Student: An aspartate in a loop of our target, a DUF3887 domain-containing protein, stands out at the site facing this antibody Fv.

The target is: MRQKTRSFAILVLTLLLLCGCRGNPLPVGMEEETLLKHGREAAVLLASGDYEEVLDRMREDVAAGVTVEEIQKLVIQQTDGAGVYKEIDSAMATGQSSDGETYGVAVIYCKYSKKNVLFRLAFDSDYELIGLEVRKP

The starting binder is: VH: QVQLQQWGAGLLKPSETLSLTCGVYGESLIGYIWSWVRQPPGKRLEWIGEITYSGSTNYHPSLKSRVTISLDMSKNQFSLNLTSVTAADTAVYFCARAQEWIPYKMGPWGQGTLVTVSS VL: DIQMTQSPSFVSASVGDRVTITCRASQGVLKRLAWYQQKPGKAPKLVIYAASFLGSGVPSRFSGSGSGTEFTLTISSLQPEDFATYYCQHLNEYSSFGQGTKLEIK

Backbone model:
Amino acid sequence: MRQKTRSFAILVLTLLLLCGCRGNPLPVGMEEETLLKHGREAAVLLASGDYEEVLDRMREDVAAGVTVEEIQKLVIQQTDGAGVYKEIDSAMATGQSSDGETYGVAVIYCKYSKKNVLFRLAFDSDYELIGLEVRKP
Amino acid sequence: QVQLQQWGAGLLKPSETLSLTCGVYGESLIGYIWSWVRQPPGKRLEWIGEITYSGSTNYHPSLKSRVTISLDMSKNQFSLNLTSVTAADTAVYFCARAQEWIPYKMGPWGQGTLVTVSS
Amino acid sequence: DIQMTQSPSFVSASVGDRVTITCRASQGVLKRLAWYQQKPGKAPKLVIYAASFLGSGVPSRFSGSGSGTEFTLTISSLQPEDFATYYCQHLNEYSSFGQGTKLEIK
Repeated sequence: MRQKTRSFAILVLTLLLLCGCRGNPLPVGMEEETLLKHGREAAVLLASGDYEEVLDRMREDVAAGVTVEEIQKLVIQQTDGAGVYKEIDSAMATGQSSDGETYGVAVIYCKYSKKNVLFRLAFDSDYELIGLEVRKP
Repeated sequence: QVQLQQWGAGLLKPSETLSLTCGVYGESLIGYIWSWVRQPPGKRLEWIGEITYSGSTNYHPSLKSRVTISLDMSKNQFSLNLTSVTAADTAVYFCARAQEWIPYKMGPWGQGTLVTVSS
Repeated sequence: DIQMTQSPSFVSASVGDRVTITCRASQGVLKRLAWYQQKPGKAPKLVIYAASFLGSGVPSRFSGSGSGTEFTLTISSLQPEDFATYYCQHLNEYSSFGQGTKLEIK
């Protein structure tokens, strides 16, 4: 049995334990409206297949170990059976911290013709993309 | 400040099981990959394997039949078991933190534990 | 299995010298490569990650370059505290280290 290949940048599996109606606070100095703007833009780029632009928005040290082909593979695999992208249904923001770094997560629910798709997009305090997850809710 | 502190028995007989634990202090296991690396005396570093905070493991093919890496989220610890040891398993063993999405950014490291397998 | 080969295996140099160490991967690894410094009896310390990015607290005299199969670590002006063994590391399907380059000061 083949062992799982170590994934970089394109598969950030973050467990967000949201209890009811509230997310964690955003990093100091990060504005929710701005985070969601970056999140919506990245989600649309992913949904439209503009993976080079997604990579260009990644922080340089994250982007250095990621390829367009890996992003494409992730999106195609995780949206399999969802049909064609239609629109953003809703969006929310939450904060998260790891190793003394706080970052913002934009959670973008996208409507596809057959099933919805969730994009979770992590941004640092300069609004550079540092992680993404794609899945069906 | 994140610190890794490791412990376990340092002297084994052939066929015994090596068991080491690494405690993580100052940060949660969540969001990282947790690794074991060893270094036989006077030789190169050898990557043993890793475990993600979600429990996925990846082991070096030469060791995977004998290696188990495990998490204990409640104690904020991770461990290494290596079964059926021989003298070839004599090494200094290090635990280390790795970034999940930034390639090959390992650190901090544990202090190292010399494990000697008698011949 | 990806083999990592460093050259030279040994360098003898003076304080102030420019030192270059190379690492060759038997298969392409993109920029998934790090450099570590190790002194006797100590854990390795990260110098360069993602081929060219400095680790935290690492002096700017260290630099890295390369992608694919060929990588270099350069120390622009060698200092006494830089004498150590240097290892490259890749991670693709799994990880491995080069055999090391021992840097000694004349």

How do they meet?

Tutor: Every structure and outcome here is a computer prediction, with nothing measured. HC and LC mark the binder's heavy and light chains, each numbered sequentially. That aspartate, target Asp99, forms a salt bridge with HC Arg97, while the LC lies along target Glu60 to Glu70.

Student: Take HC Glu27 to Asn, HC Glu100 to Gln and LC Glu93 to Trp. The first glutamate hydrogen-bonds to target Asp99's backbone, the second grazes target Leu11 and Val12, and the third target Lys4 and Arg6. Improvement or regression?

Tutor: A large predicted regression, with no reliable pose. Losing negative charge may matter, but the mutations can't be separated.

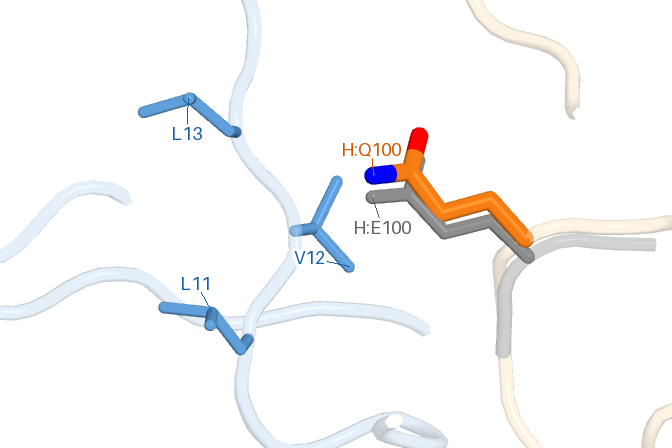
HC Glu100 to Gln on the earlier pose, old side chain gray and new orange, with target Leu11, Val12 and Leu13 in blue. In every panel, a dashed line is a polar contact in that particular model; the description keeps to bonds found in a majority of the models.

Student: Imagine HC Gln99 to Glu, LC Leu30 to Thr and LC Phe53 to Tyr. The glutamine brushes target Asp99, the leucine rests on target Thr67, and the phenylalanine on target Glu60 and Asp61. How would affinity compare?

Tutor: It is predicted to be far lower, and the placement is uncertain. A carboxylate beside target Asp99 could be repelled, and the more polar LC residues may pack less well.

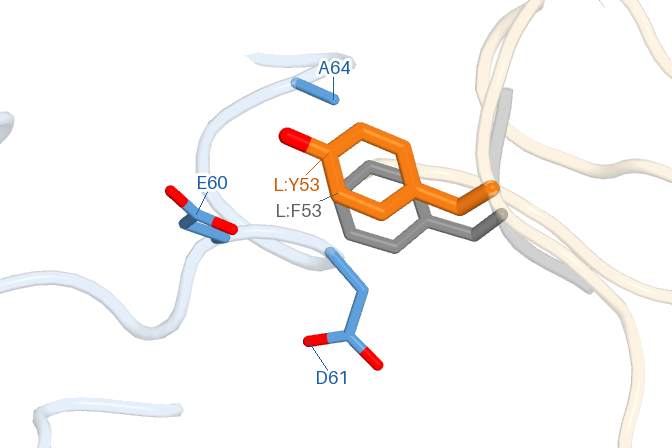
LC Phe53 to Tyr on the earlier pose, with target Glu60, Asp61 and Ala64.

Student: Do HC Asn58 to Asp, LC Arg32 to Lys and LC Asn92 to Tyr push affinity up or down? The arginine bonds to target Gly65's backbone and Glu70, HC Asn58 has no steady partner, and LC Asn92 grazes target Arg6.

Tutor: Neither direction, by prediction, so the baseline stays. In a shifted pose, the lysine keeps the salt bridge but loses the backbone hydrogen bond. The aspartate meets target Arg6, which the tyrosine only skims.

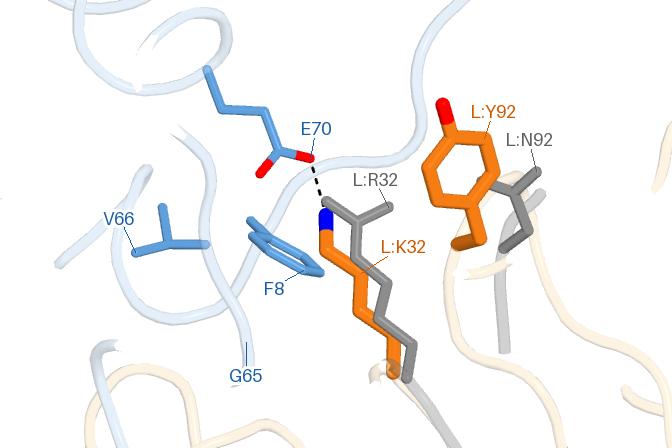
LC Arg32 to Lys and LC Asn92 to Tyr, with target Phe8, Gly65 and Glu70.

Student: HC Trp101 lies against target Ile130, and HC Tyr104 brushes target Arg6. Is HC Trp101 to Tyr with HC Tyr104 to Phe an improvement or a regression?

Tutor: A computed regression, without a dependable pose. Perhaps the smaller ring at HC 101 covers the hydrophobic isoleucine less well.

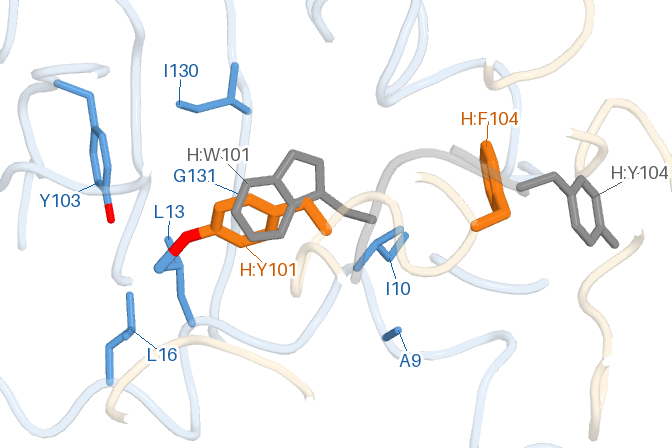
HC Trp101 to Tyr and HC Tyr104 to Phe, with target Tyr103, Ile130 and Gly131.

Student: Picture HC Ile33 to Tyr, HC Ser54 to Gln and LC Arg32 to Tyr. The isoleucine grazes target Arg6, the serine lacks a steady contact, and the arginine holds target Gly65 and Glu70. How does affinity compare?

Tutor: Expected affinity is much lower, and no clear pose emerges. Tyrosine cannot form the salt bridge to target Glu70, though the bulkier HC residues could also interfere.

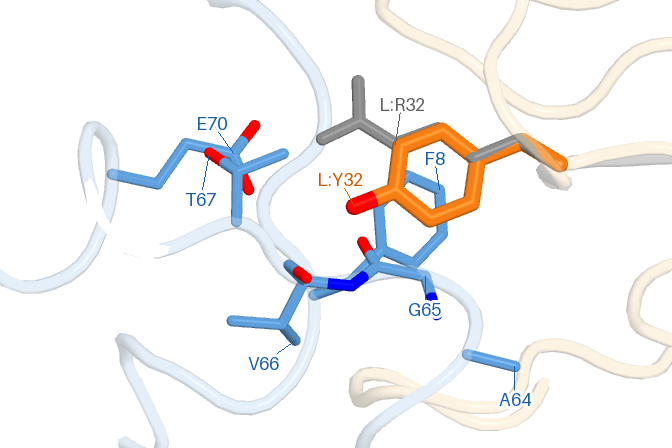
LC Arg32 to Tyr on the earlier pose, with target Gly65, Thr67 and Glu70.

Student: What about HC Gln99 to Pro, HC Ile102 to Leu and HC Tyr104 to Phe? The isoleucine sits on target Val62, while the others skim target Asp99 and Arg6, respectively. Up or down?

Tutor: Predicted affinity goes up, and this variant becomes the baseline. The pose shifts, setting the proline against target Asp99, the leucine against target Asp61 and Val62, and the phenylalanine against target Gly65. The loop plausibly fits more snugly, but the credit belongs to the combination.

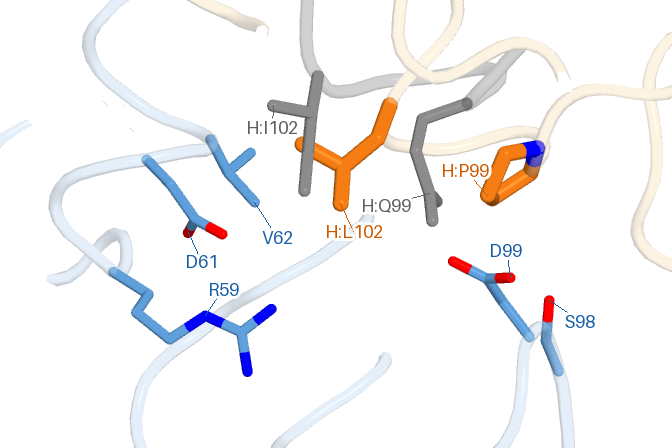
HC Ile102 to Leu and HC Gln99 to Pro, with target Asp61, Val62 and Asp99.

Student: HC Gly31 hardly reaches target Gln96 and Ser98, and HC Ser54 has no steady partner. Is HC Gly31 to Pro with HC Ser54 to Gly an improvement or a regression?

Tutor: A modelled improvement, and both mutations carry forward. As the pose adjusts, the proline rests on both target residues, the glycine grazes target Leu13, and HC Trp101 gains a hydrogen bond to target Tyr103. Proline's ring may add surface while stiffening the loop.

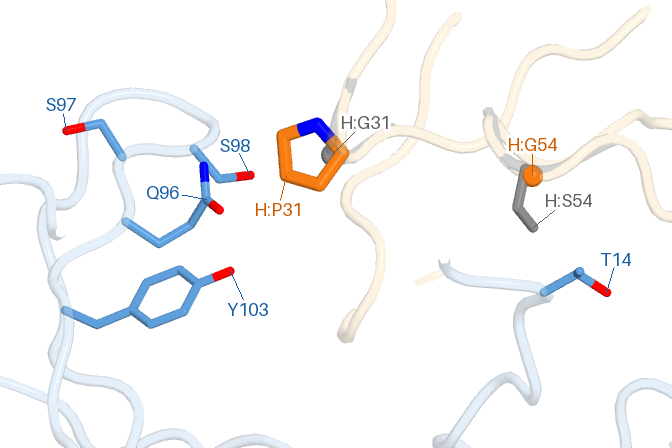
HC Gly31 to Pro and HC Ser54 to Gly, the old binder overlaid on the new pose, with target Gln96, Ser98 and Tyr103.

Student: Imagine HC Tyr53 to Asp and HC Ser56 to Asp. Only the tyrosine reaches the target, lightly, at Arg120. How would affinity compare?

Tutor: Lower than the baseline, as computed. Neither aspartate finds a partner, and the pose moves, breaking a salt bridge the baseline has between HC Glu100 and target Arg120. That loss may explain it.

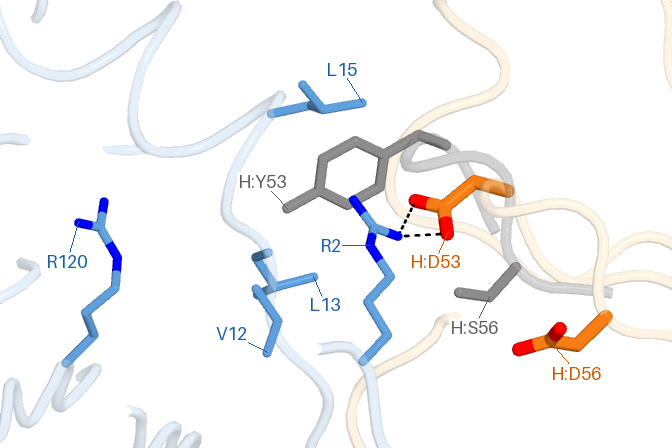
HC Tyr53 to Asp and HC Ser56 to Asp, with target Leu13 and Arg120.

Student: Do HC Pro31 to Arg and HC Tyr53 to Trp push affinity up or down? The proline lies on target Gln96 and Ser98, and the tyrosine skims target Arg120.

Tutor: Sharply down, in the prediction. The arginine hydrogen-bonds to target Gln96 but sits near target Arg120, probably repelling it, and the tryptophan meets target Leu15. The shifted binder loses the contacts of HC Pro99, Glu100 and Trp101 with target Asp99, Arg120 and Ile130, respectively.

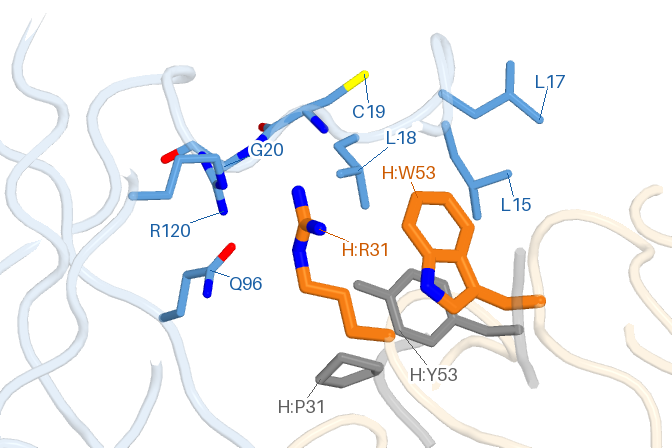
HC Pro31 to Arg and HC Tyr53 to Trp, with target Leu15, Gln96 and Arg120.

Student: Consider HC Thr52 to Pro and HC Trp101 to Ala. The threonine lacks steady contacts, while the tryptophan bonds to target Tyr103 and covers target Ile130, Gly131 and Leu132. Improvement or regression?

Tutor: A large predicted regression. Neither new residue engages, the pose moves, and contacts with target Gln96, Arg120 and Asp61 are lost too. Alanine is probably too small for that patch, although the proline could also distort its loop.

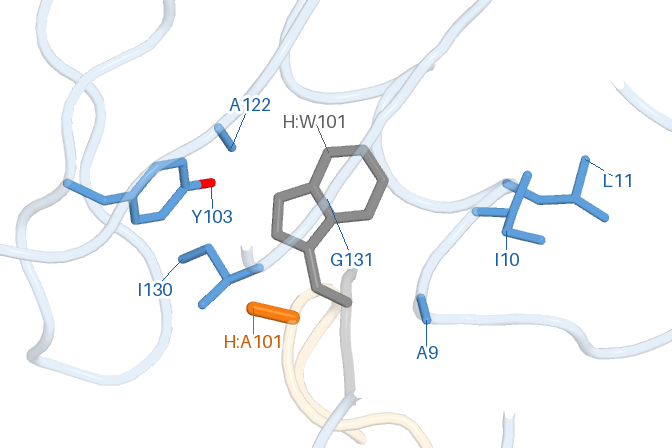
HC Trp101 to Ala, with target Tyr103, Ile130 and Gly131.

Student: Picture HC Glu100 to Ile and LC Arg32 to Lys. The glutamate pairs with target Arg120, the arginine with target Gly65 and Glu70. How does affinity compare?

Tutor: Modelled affinity is lower. The isoleucine has no partner, and the lysine keeps its salt bridge without the backbone bond. Contacts with target Gln96, Tyr103 and Asp61 also go. Since an earlier variant tolerates this lysine, the missing glutamate is the likelier cause.

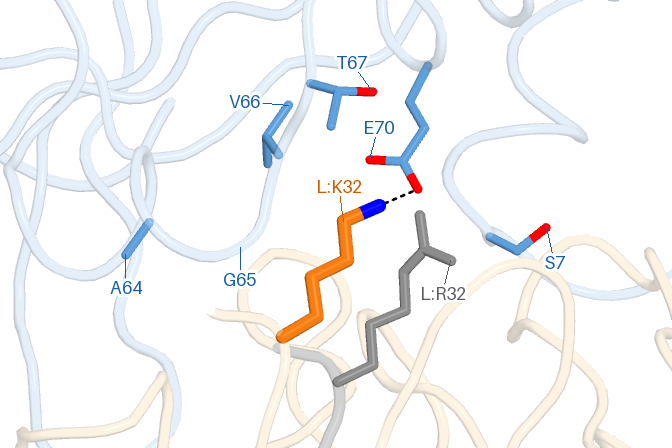
LC Arg32 to Lys, with target Gly65 and Glu70.

Student: And HC Pro31 to Gly, HC Phe104 to Tyr and LC Asn92 to Tyr? The proline rests on target Gln96 and Ser98, the phenylalanine on target Gly65, and the asparagine brushes target Arg6. Up or down?

Tutor: Down, by prediction. In the altered pose, HC Tyr104 adds a hydrogen bond to target Gly65's backbone, but the glycine scarcely reaches the proline's partners and LC Tyr92 finds none. The lost packing may outweigh the new bond.

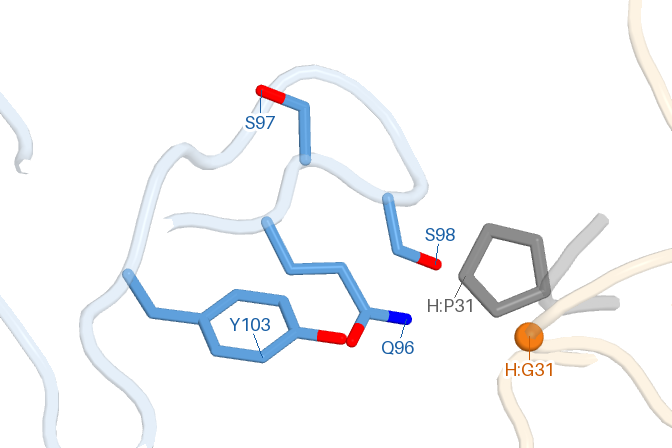
HC Pro31 to Gly, with target Gln96 and Ser98.

Student: HC Glu50 forms a salt bridge with target Arg6, which HC Asn58 grazes. Is HC Glu50 to Trp with HC Asn58 to Asp an improvement or a regression?

Tutor: Neither; predicted binding is on par, and the baseline stays. Neither replacement makes steady contact, suggesting that this bridge is dispensable.

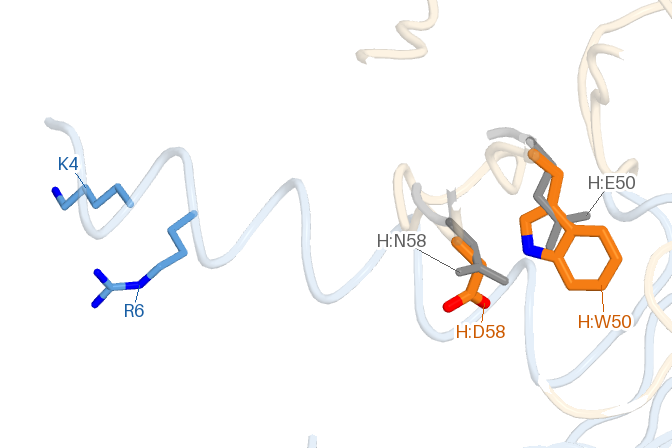
HC Asn58 to Asp and HC Glu50 to Trp, with target Lys4 and Arg6.

Student: Imagine HC Gly54 to Ser and LC Leu91 to Phe, where the old residues skim target Leu13 and Arg6, respectively. How would affinity compare?

Tutor: Computed affinity is roughly unchanged, so neither is kept. Neither new residue engages the target, and the result hints that HC Pro31 matters more than HC Gly54 in their shared gain.

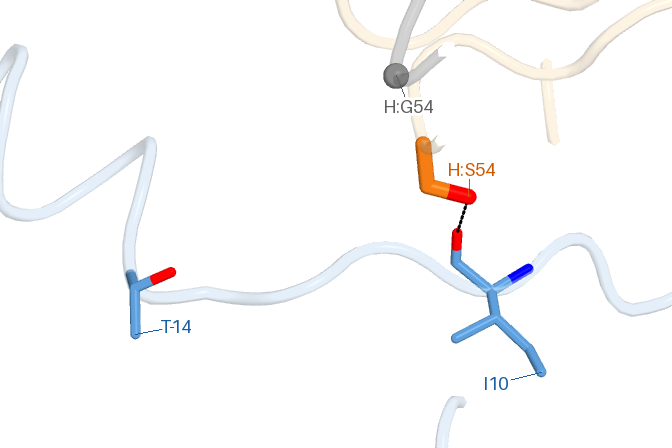
HC Gly54 to Ser, with target Ile10 and Thr14.

Student: Which design comes out best?

Tutor: The one carrying HC Gly31 to Pro, Ser54 to Gly, Gln99 to Pro, Ile102 to Leu and Tyr104 to Phe, with the LC unchanged. It is predicted to bind far better than the start, with moderate confidence in its interface.

Its sequence is: VH: QVQLQQWGAGLLKPSETLSLTCGVYGESLIPYIWSWVRQPPGKRLEWIGEITYGGSTNYHPSLKSRVTISLDMSKNQFSLNLTSVTAADTAVYFCARAPEWLPFKMGPWGQGTLVTVSS VL: DIQMTQSPSFVSASVGDRVTITCRASQGVLKRLAWYQQKPGKAPKLVIYAASFLGSGVPSRFSGSGSGTEFTLTISSLQPEDFATYYCQHLNEYSSFGQGTKLEIK

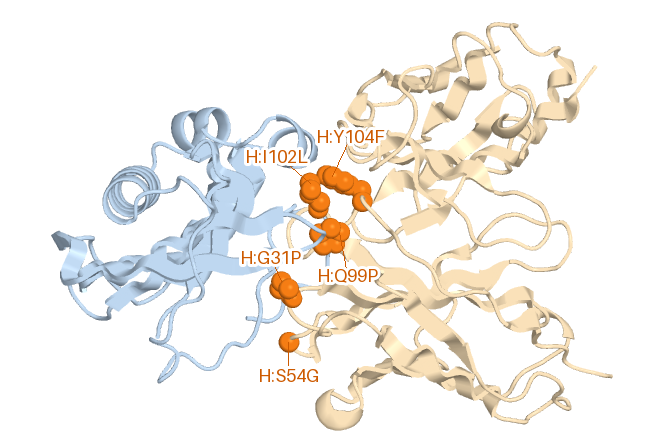
The final complex, target pale blue and binder pale orange, with mutated side chains as orange spheres.

Student: So what does this target want from a binder?

Tutor: The predictions favor tryptophan at HC 101 over target Ile130 to Leu132, prolines at HC 31 and 99 against target Gln96 to Asp99, and hydrophobic leucine and phenylalanine at HC 102 and 104. They favor matched charges too: an acid at HC 100 for target Arg120, and a base at LC 32 for target Glu70. HC Arg97 and Lys105 pair with target Asp99, though no variant tests them. Avoid shrinking HC 101, removing those matched charges, putting positive charge at HC 31, or adding acids at HC 53 and 56, bearing in mind that each lesson comes from combined mutations.